The target is the HutD protein from Micrococcales: MTRVQILRAASRPVSRWRNGGGETSEIAHHPPGAETDWWWRASIATITQDGTFSPFPGCDRVLVPLDGAVRLAIAGTPRDVPRLGALRFRGEEDVRAVDVTHRTTDLNIIVSRDRGTADLKIGAAPGSRLAPSPGQSLLVVALSDDVVTDTVALAYLDAALFTAGDEIIIRHGLVAVIELTDLRYS

The starting design is a 64-residue minibinder: MSLREIAALAGKPTPEERKALEEMADILAKILVRLAKEGDDPEKYEEYAEIFFVVIDVLEADKQ

Modelled complex:
Amino acid sequence: MTRVQILRAASRPVSRWRNGGGETSEIAHHPPGAETDWWWRASIATITQDGTFSPFPGCDRVLVPLDGAVRLAIAGTPRDVPRLGALRFRGEEDVRAVDVTHRTTDLNIIVSRDRGTADLKIGAAPGSRLAPSPGQSLLVVALSDDVVTDTVALAYLDAALFTAGDEIIIRHGLVAVIELTDLRYS
Amino acid sequence: MSLREIAALAGKPTPEERKALEEMADILAKILVRLAKEGDDPEKYEEYAEIFFVVIDVLEADKQ
């Protein structure tokens, strides 16, 4: 029987980038035992200086700035991404953080294009029932320090992960809701 | 009689009471998050959660 998995931000390992320009803290990946063969991964990253994103060939990505806008050059063309705006791009793209003046924090979703899709939405009205369909996982990430559901309270950047047969009801606070759909489900 | 039943008998909140309930919900939510983060006092969490969910249910019913 699958249960709602609570993924506490305080328990996450932190990986420093090789170029020193940031850190990544993984929320989750799937399947859980697949250290390199995962088909989706969710993480919190900080960016502290200009620098190039690692490529992820064959993947689609979603990036959401959490505490301020970020300026990204995509194939050399600069673009501002506002706080809580979602930027979607291919993992093969040449993407660089540019004009970095402050530490910024981002939610990142990476999905193998031939295995699945990610649909991301910011916010859920109080009373919203979040229940995935068969073949879907829901990842719910707390974007405020006051998130309460019918079953659990979540601190900032804590997450809940669950599949069909489980659900949560949002009662208070701001969340990101990520629907992760397995294209190979039958 | 449960807290939920007592709240139902009280009826629709006035605008002033609604504002107070909203402030109470905000405070209780932060307390619940702190208790959940600490994780070592499930009885206290449950006590505040009961009150919180009654408050939320009153606020949600009033919107209807």
């Amino acid at each position: 029987m699958t249960r709602v998995q609570i993924l506490r931000a305080a328990s996450r390992p932190v990986s420093r980038w090789r170029n020193g320009g940031g850190e990544t803290s993984e929320i989750a990946h799937h399947p859980p035992g697949a250290e390199t063969d995962w088909w989706w991964r969710a993480s919190i990253a900080t960016i502290t200086q200009d620098g190039t994103f690692s490529p992820f060939p064959g993947c689609d990505r979603v990036l959401v700035p959490l505490d301020g806008a970020v300026r990204l050059a995509i194939a050399g063309t600069p673009r501002d991404v506002p706080r809580l705006g979602a930027l979607r791009f291919r993992g093969e793209e040449d993407v660089r953080a540019v004009d970095v003046t402050h530490r910024t924090t981002d939610l990142n979703i990476i999905v193998s294009r031939d295995r699945g899709t990610a649909d991301l939405k910011i916010g859920a009205a109080p009373g919203s029932r979040l229940a995935p369909s068969p073949g879907q996982s829901l990842l719910v990430v707390a974007l405020s320090d006051d998130v309460v559901t019918d079953t659990v309270a979540l601190a900032y950047l804590d997450a809940a992960l669950f599949t069909a047969g489980d659900e949560i009801i949002i009662r208070h606070g701001l969340v990101a809701v990520i629907e992760l759909t397995d294209l190979r489900y039958s | 009689m449960s807290l939920r039943e007592i709240a139902a008998l009280a009826g629709k909140p006035t605008p002033e009471e609604r504002k107070a309930l909203e402030e109470m919900a905000d405070i209780l939510a932060k307390i619940l998050v702190r208790l959940a983060k600490e994780g070592d006092d499930p009885e206290k969490y449950e006590e505040y959660a009961e009150i919180f969910f009654v408050v939320i249910d009153v606020l949600e019913a009033d919107k209807q």

Let's look at where they meet. The binder's second and third helices lie against target loops spanning Asp145 to Tyr156, along with Arg171 and His172. This surface mixes small hydrophobic side chains, exposed backbone and charged groups. All the structures and binding effects here are computed, and only experiments could confirm them.

Our first variant combines V33S and A49F. The binder's Val33, on helix 2, rests against the target's Asp145, Asp146, Leu154 and Ala155, while Ala49, on helix 3, has no lasting contact. The pair ranks far higher than the start and becomes the baseline, the design we build on and compare against. Ser33 hydrogen bonds to the backbone of Asp145 and Leu154, Phe49 covers the target's Val148, Thr151, Val152 and Ala153, and the binder's Lys37 now meets Ala155. Both satisfying exposed backbone and burying hydrophobic surface may help, but we cannot divide the credit.

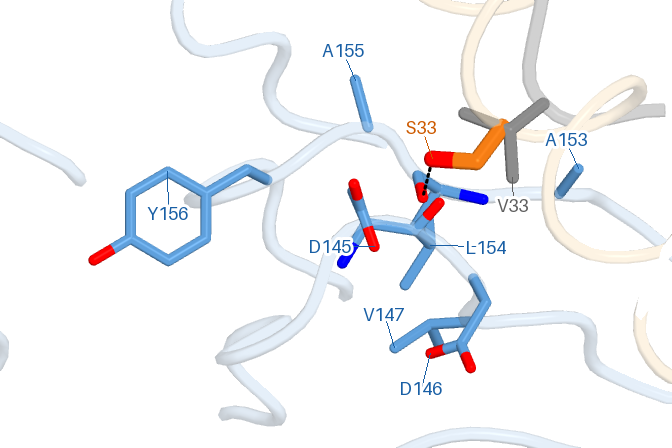
V33S, with the old side chain in gray, the new one in orange, and target residues including Asp145 and Leu154 in blue. Each close-up shows one of several predicted models, with close polar atoms joined by dashes; the text follows the consensus of the predictions, so the two can differ.

Next come I56V and E60D on helix 3. In the baseline, Ile56 only grazes the target's Arg171, and Glu60 holds no steady contact. The ranking hardly moves, so we keep neither substitution. Val56 still grazes Arg171, and Asp60 forms a salt bridge with it that brings no evident net gain.

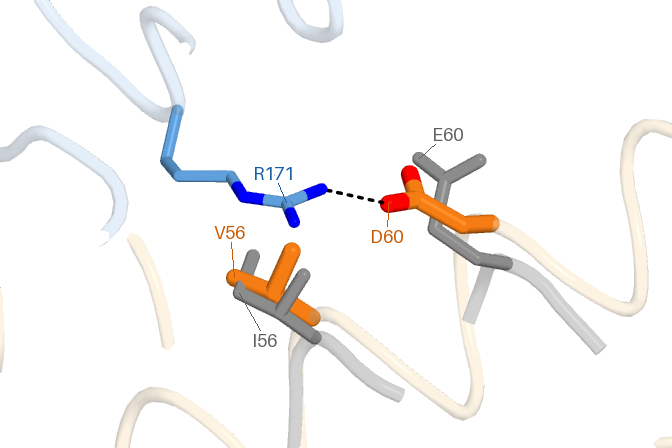
I56V and E60D, shown with the target's Arg171.

Now take Y45F with F53Y, both on helix 3. Tyr45 leans on the target's Ala153 and hydrogen bonds to its backbone, while Phe53 lies against Asp150 and Arg171. This variant underperforms badly in silico. No reliable bound arrangement emerges, so we cannot inspect its contacts. Phenylalanine lacks the hydroxyl for the bond to Ala153, though the hydroxyl added at 53 could also be costly.

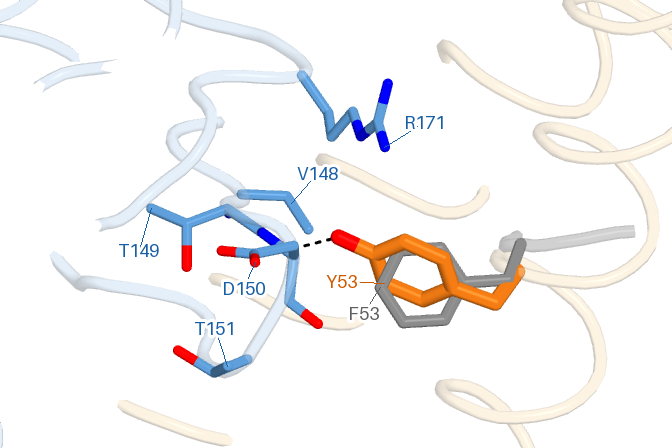
F53Y near the target's Val148, Asp150 and Arg171.

What about F49L with F53E? Phe49 covers the target patch around Val148 and Val152, and Phe53 touches Asp150 and Arg171. The result ranks far lower, and its placement on the target is uncertain. Leucine may cover too little of the patch, and glutamate may be repelled by Asp150.

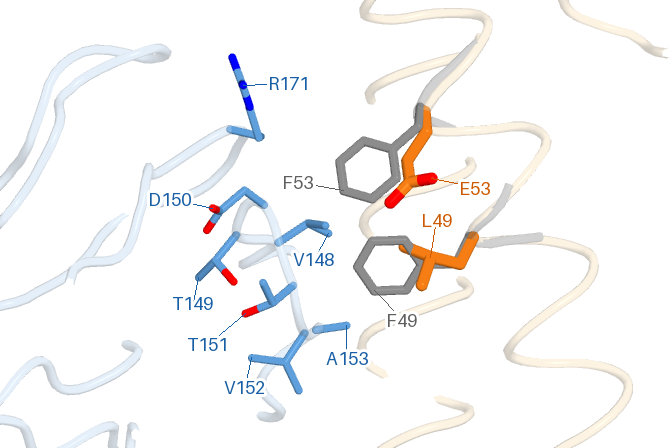
F49L and F53E laid onto the baseline's pose, with the target's Val148 through Ala153 and Arg171.

D57P changes a helix 3 aspartate that has no persistent contact in this baseline. The variant ranks about level and is not carried forward. Proline finds no partner either, although the binder's Glu60 picks up a salt bridge to the target's Arg171. Proline usually disturbs helices, so perhaps it is tolerated because it sits toward the end of the chain.

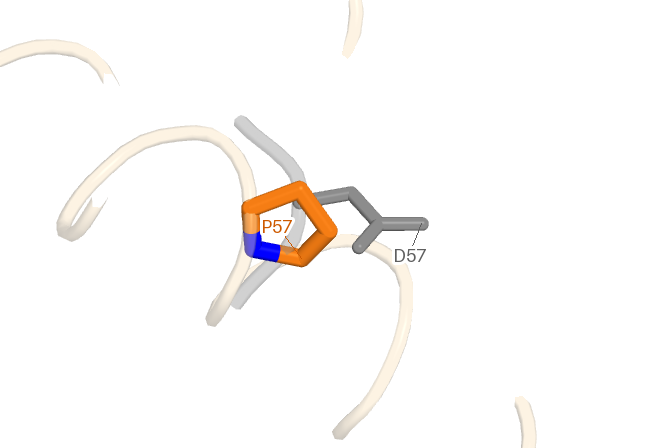
D57P, with no target residue close enough to be drawn.

On helix 2, we have A29H with S33H. Ala29 nestles against the target's Asp146 and His172, and Ser33 bonds to the loop backbone. This pair falls far below the baseline in rank, without a dependable bound structure. The likely trouble is size, since histidine rings may not fit where such small side chains sat.

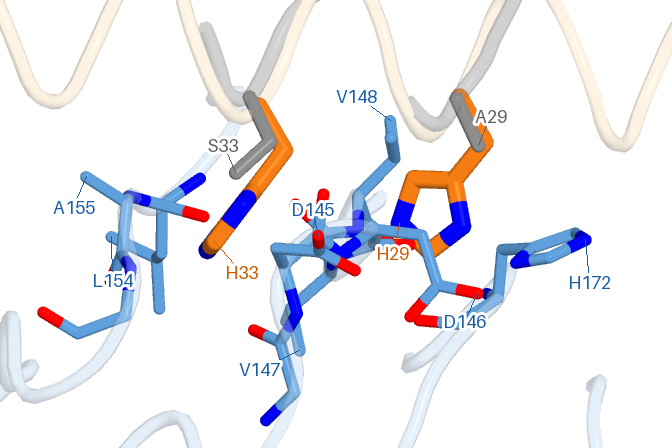
A29H and S33H laid onto the baseline's pose, near the target's Asp145, Asp146, Leu154 and His172.

A29K alone replaces that same alanine beside the target's Asp146 and His172. It ranks far lower, and the binder cannot be placed with confidence. You might expect lysine to pair with the aspartate, but a lack of room plausibly outweighs any attraction.

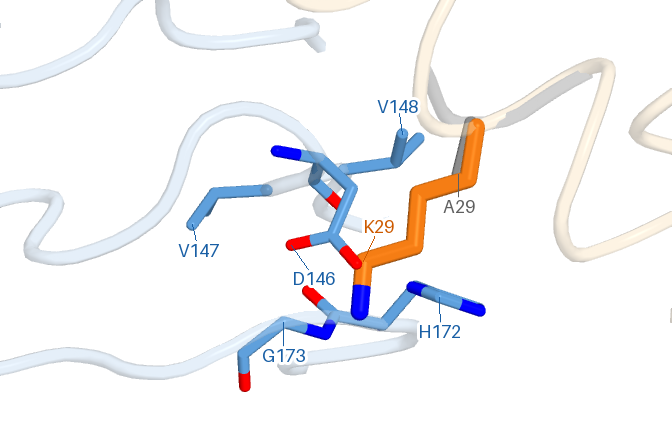
A29K laid onto the baseline's pose, beside the target's Asp146 and His172.

Consider F49A with V54M. Phe49 spans the target's Val148 and Thr151 through Ala153, whereas Val54 makes no regular contact. In silico, the variant underperforms by a wide margin and yields no trustworthy complex. Losing the ring is the natural explanation, although the methionine may contribute.

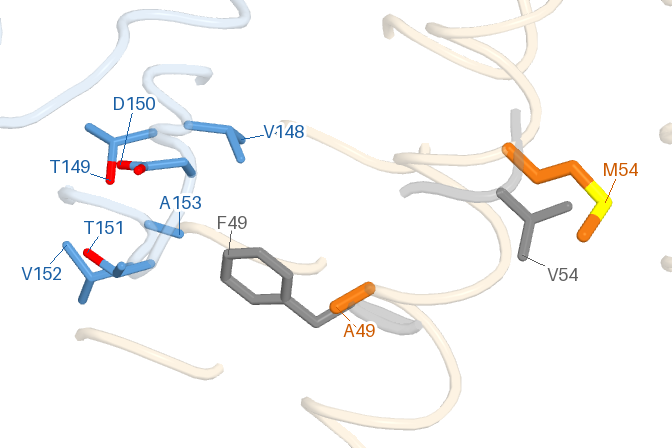
F49A and V54M, shown with the target's Val148 through Ala153.

D26T and S33R both alter polar contacts on helix 2. Asp26 hydrogen bonds to the target's His172, and Ser33 to the backbone of Asp145 and Leu154. The ranking drops steeply, and the bound geometry is unresolved. Arginine may be too bulky for the serine's niche, and threonine may fail to reach His172.

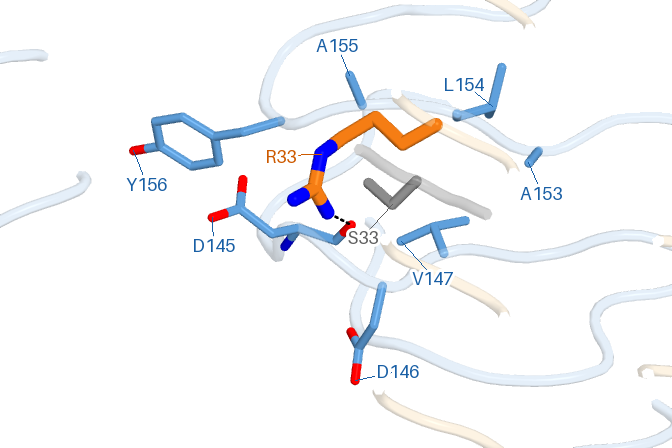
S33R among target residues including Asp145, Leu154 and Ala155.

Then we have A25N with F49Y. Ala25, on helix 2, just brushes the target's His172, and Phe49 sits on the Val148 patch. This variant ranks lower. Asn25 still only brushes His172, while Tyr49 keeps Val152 and Ala153, bonds to the Ala153 backbone, and leaves Val148 and Thr151. The binder's Tyr45 loses its own bond to that backbone, and Leu32 and Ala36 lose their packing. The hydroxyl seems to shift the interface, at a cost that new contacts from the binder's Phe53 and Ile56 do not repay.

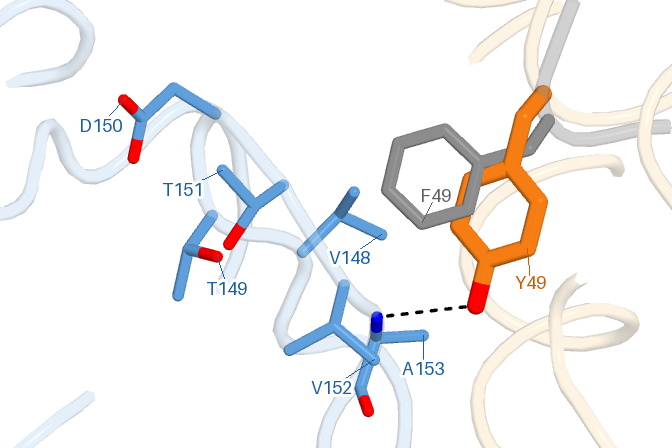
F49Y against the target's Val148 through Ala153.

Y45N and F52W change aromatic residues on helix 3. Tyr45 holds the target's Ala153, and Phe52 rests on Val148 and Arg171. Together they rank far below the baseline, with no credible placement. Asparagine is probably too short to stand in for tyrosine, and tryptophan may crowd its neighbors.

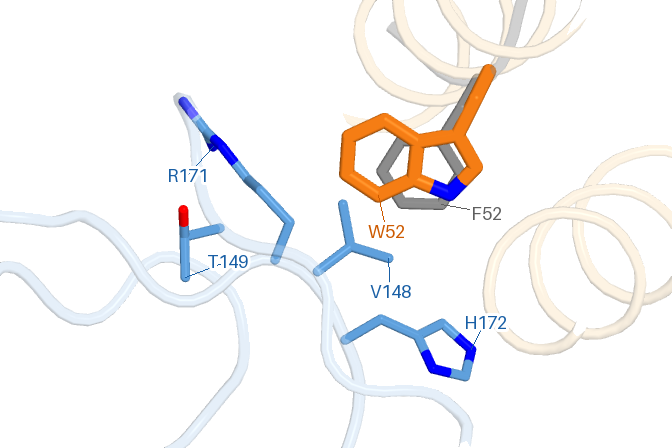
F52W laid onto the baseline's pose, with the target's Val148, Thr149, Arg171 and His172.

Here is I56V by itself, trimming the isoleucine that skims the target's Arg171. The rank is essentially unchanged, and the baseline stays. Valine skims Arg171 too, suggesting that the extra methyl group does little.

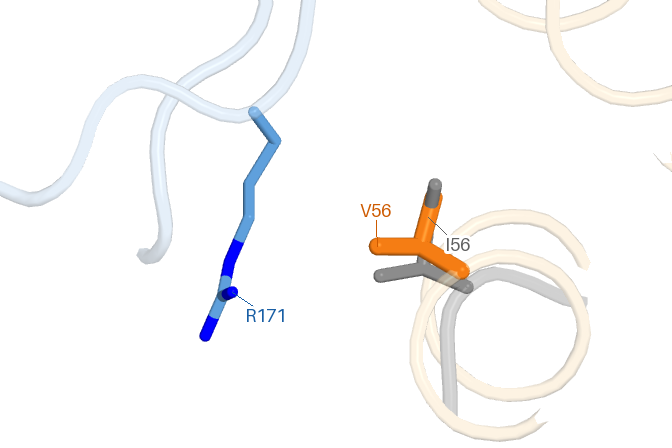
I56V beside the target's Arg171.

Another variant pairs R18A with I56D. Arg18, on helix 2, has no stable target contact, and Ile56 has only its glancing one with Arg171. This combination outperforms the baseline in silico, and both substitutions go forward. Asp56 forms a salt bridge with Arg171, and the binder's Asp57 now does so as well. Charge pairing is the likely benefit, though we never see I56D without R18A.

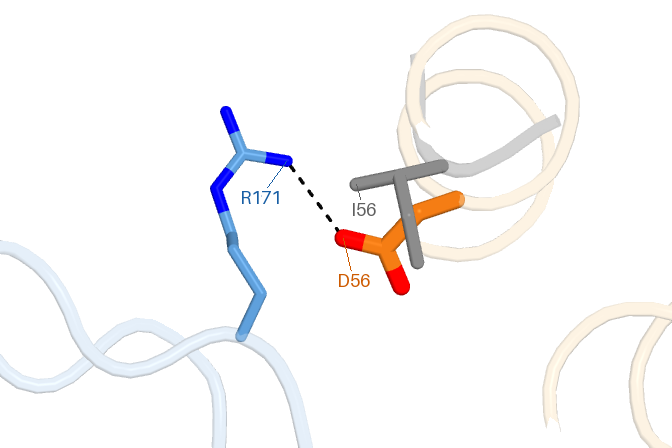
I56D beside the target's Arg171.

From this new baseline, A36R replaces a helix 2 alanine that sits against the target's Ala153. It ranks far lower. Arg36 lies against the target's Arg8 instead, and the binder's Glu38 gains a salt bridge to Arg8. Meanwhile, the binder's Leu32, Ser33 and Lys37 lose their packing on Val148, Asp145 and Ala155, respectively. The long side chain appears to pry helix 2 away from the loop.

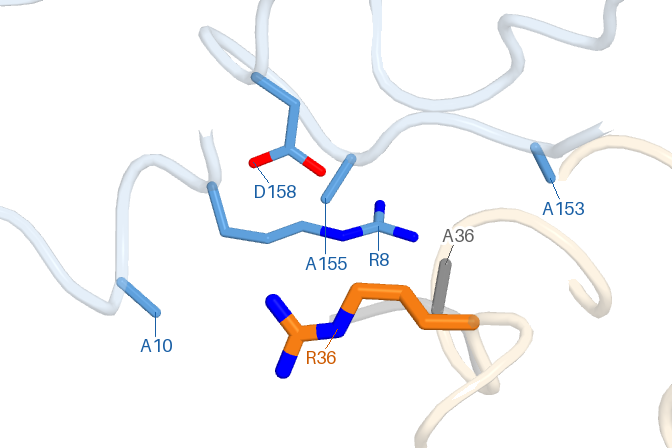
A36R with target residues including Arg8, Ala153 and Ala155.

F53L exchanges the ring lying against the target's Asp150 and Arg171 for a smaller hydrophobic side chain. The variant ranks higher and becomes our baseline. Leu53 makes only faint contact with the target's Thr149, Asp150 and Arg171, so the contacts don't explain the gain. Possibly a ring is awkward among these polar groups.

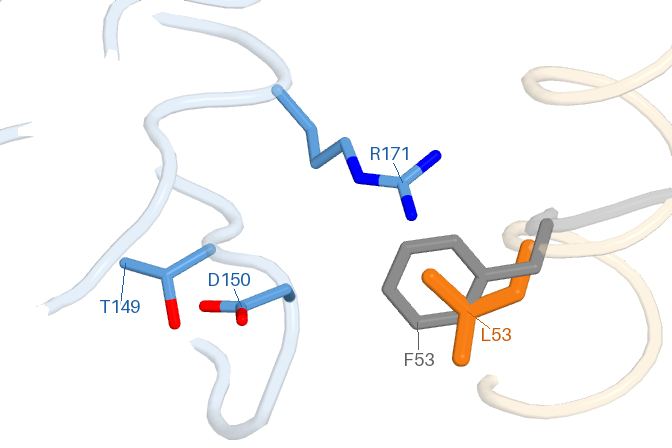
F53L near the target's Thr149, Asp150 and Arg171.

Now to A29G with F52L. Ala29 touches the target's Asp146 and His172, and Phe52 here contacts Val148, Arg171 and His172. The pair underperforms heavily in silico, leaving no reliable structure of the complex. Both substitutions could weaken packing around His172, and glycine may also loosen the helix.

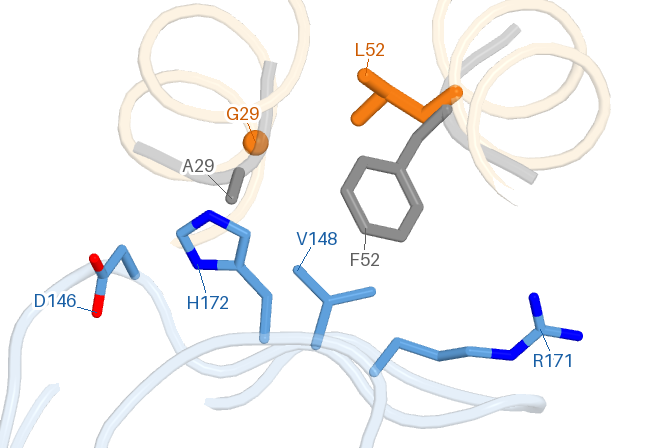
A29G and F52L laid onto the baseline's pose, with the target's Asp146, Val148, Arg171 and His172.

Y45F on its own removes the hydroxyl through which Tyr45 bonds to the backbone of the target's Ala153. It ranks lower than the baseline. Phe45 still rests on Ala153, but the hydrogen bond is gone, and the binder's Phe49 loses touch with Val152. That suggests the hydroxyl helps seat this part of helix 3.

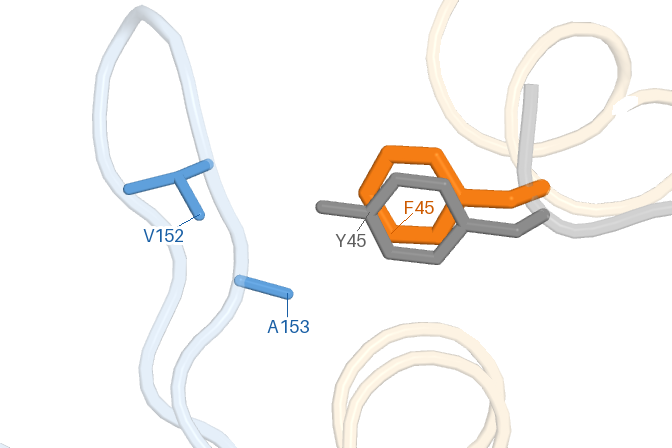
Y45F beside the target's Val152 and Ala153.

D26Y and A29I enlarge neighbors on helix 2. Asp26 hydrogen bonds to the target's His172, and Ala29 fits against His172 and Asp146. The variant lands far lower in the ranking, with no convincing bound position. Crowding at 29 would fit the other large replacements there, although losing the aspartate may matter too.

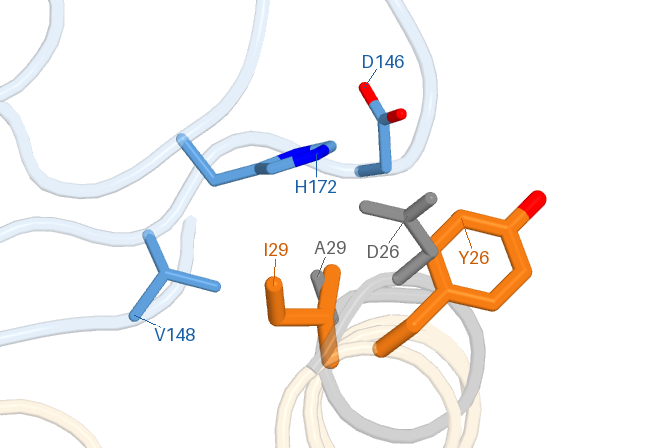
D26Y and A29I near the target's Asp146, Val148 and His172.

The best design overall carries R18A, V33S, A49F, F53L and I56D. It ranks far higher than the start, and its interface is predicted with confidence.

Here is its sequence: MSLREIAALAGKPTPEEAKALEEMADILAKILSRLAKEGDDPEKYEEYFEIFLVVDDVLEADKQ

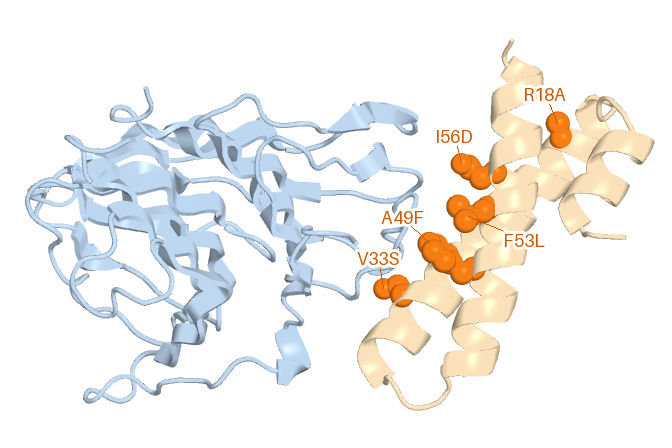
The final complex, with the target in pale blue, the binder in pale orange, and side chains that differ from the start as orange spheres.

So what does this target want from a binder? On helix 2, the predictions favor small side chains close to the loops: alanine at 29 and 36, and serine at 33 to bond with exposed backbone. Around them, the binder's Asp26 bonds to His172, Leu32 meets Val148, and Lys37 rests on Ala155.

On helix 3, they favor tyrosine at 45 for the target's Ala153 backbone, and phenylalanine at 49 and 52 around Val148, though 52 was only changed alongside other positions. Leucine is preferred to phenylalanine at 53, and aspartates at 56 and 57 pair with the target's Arg171. For predicted binding, the things to avoid are bulk at 29, 33 or 36, losing the hydroxyl at 45, and swapping out the phenylalanines at 49 and 52.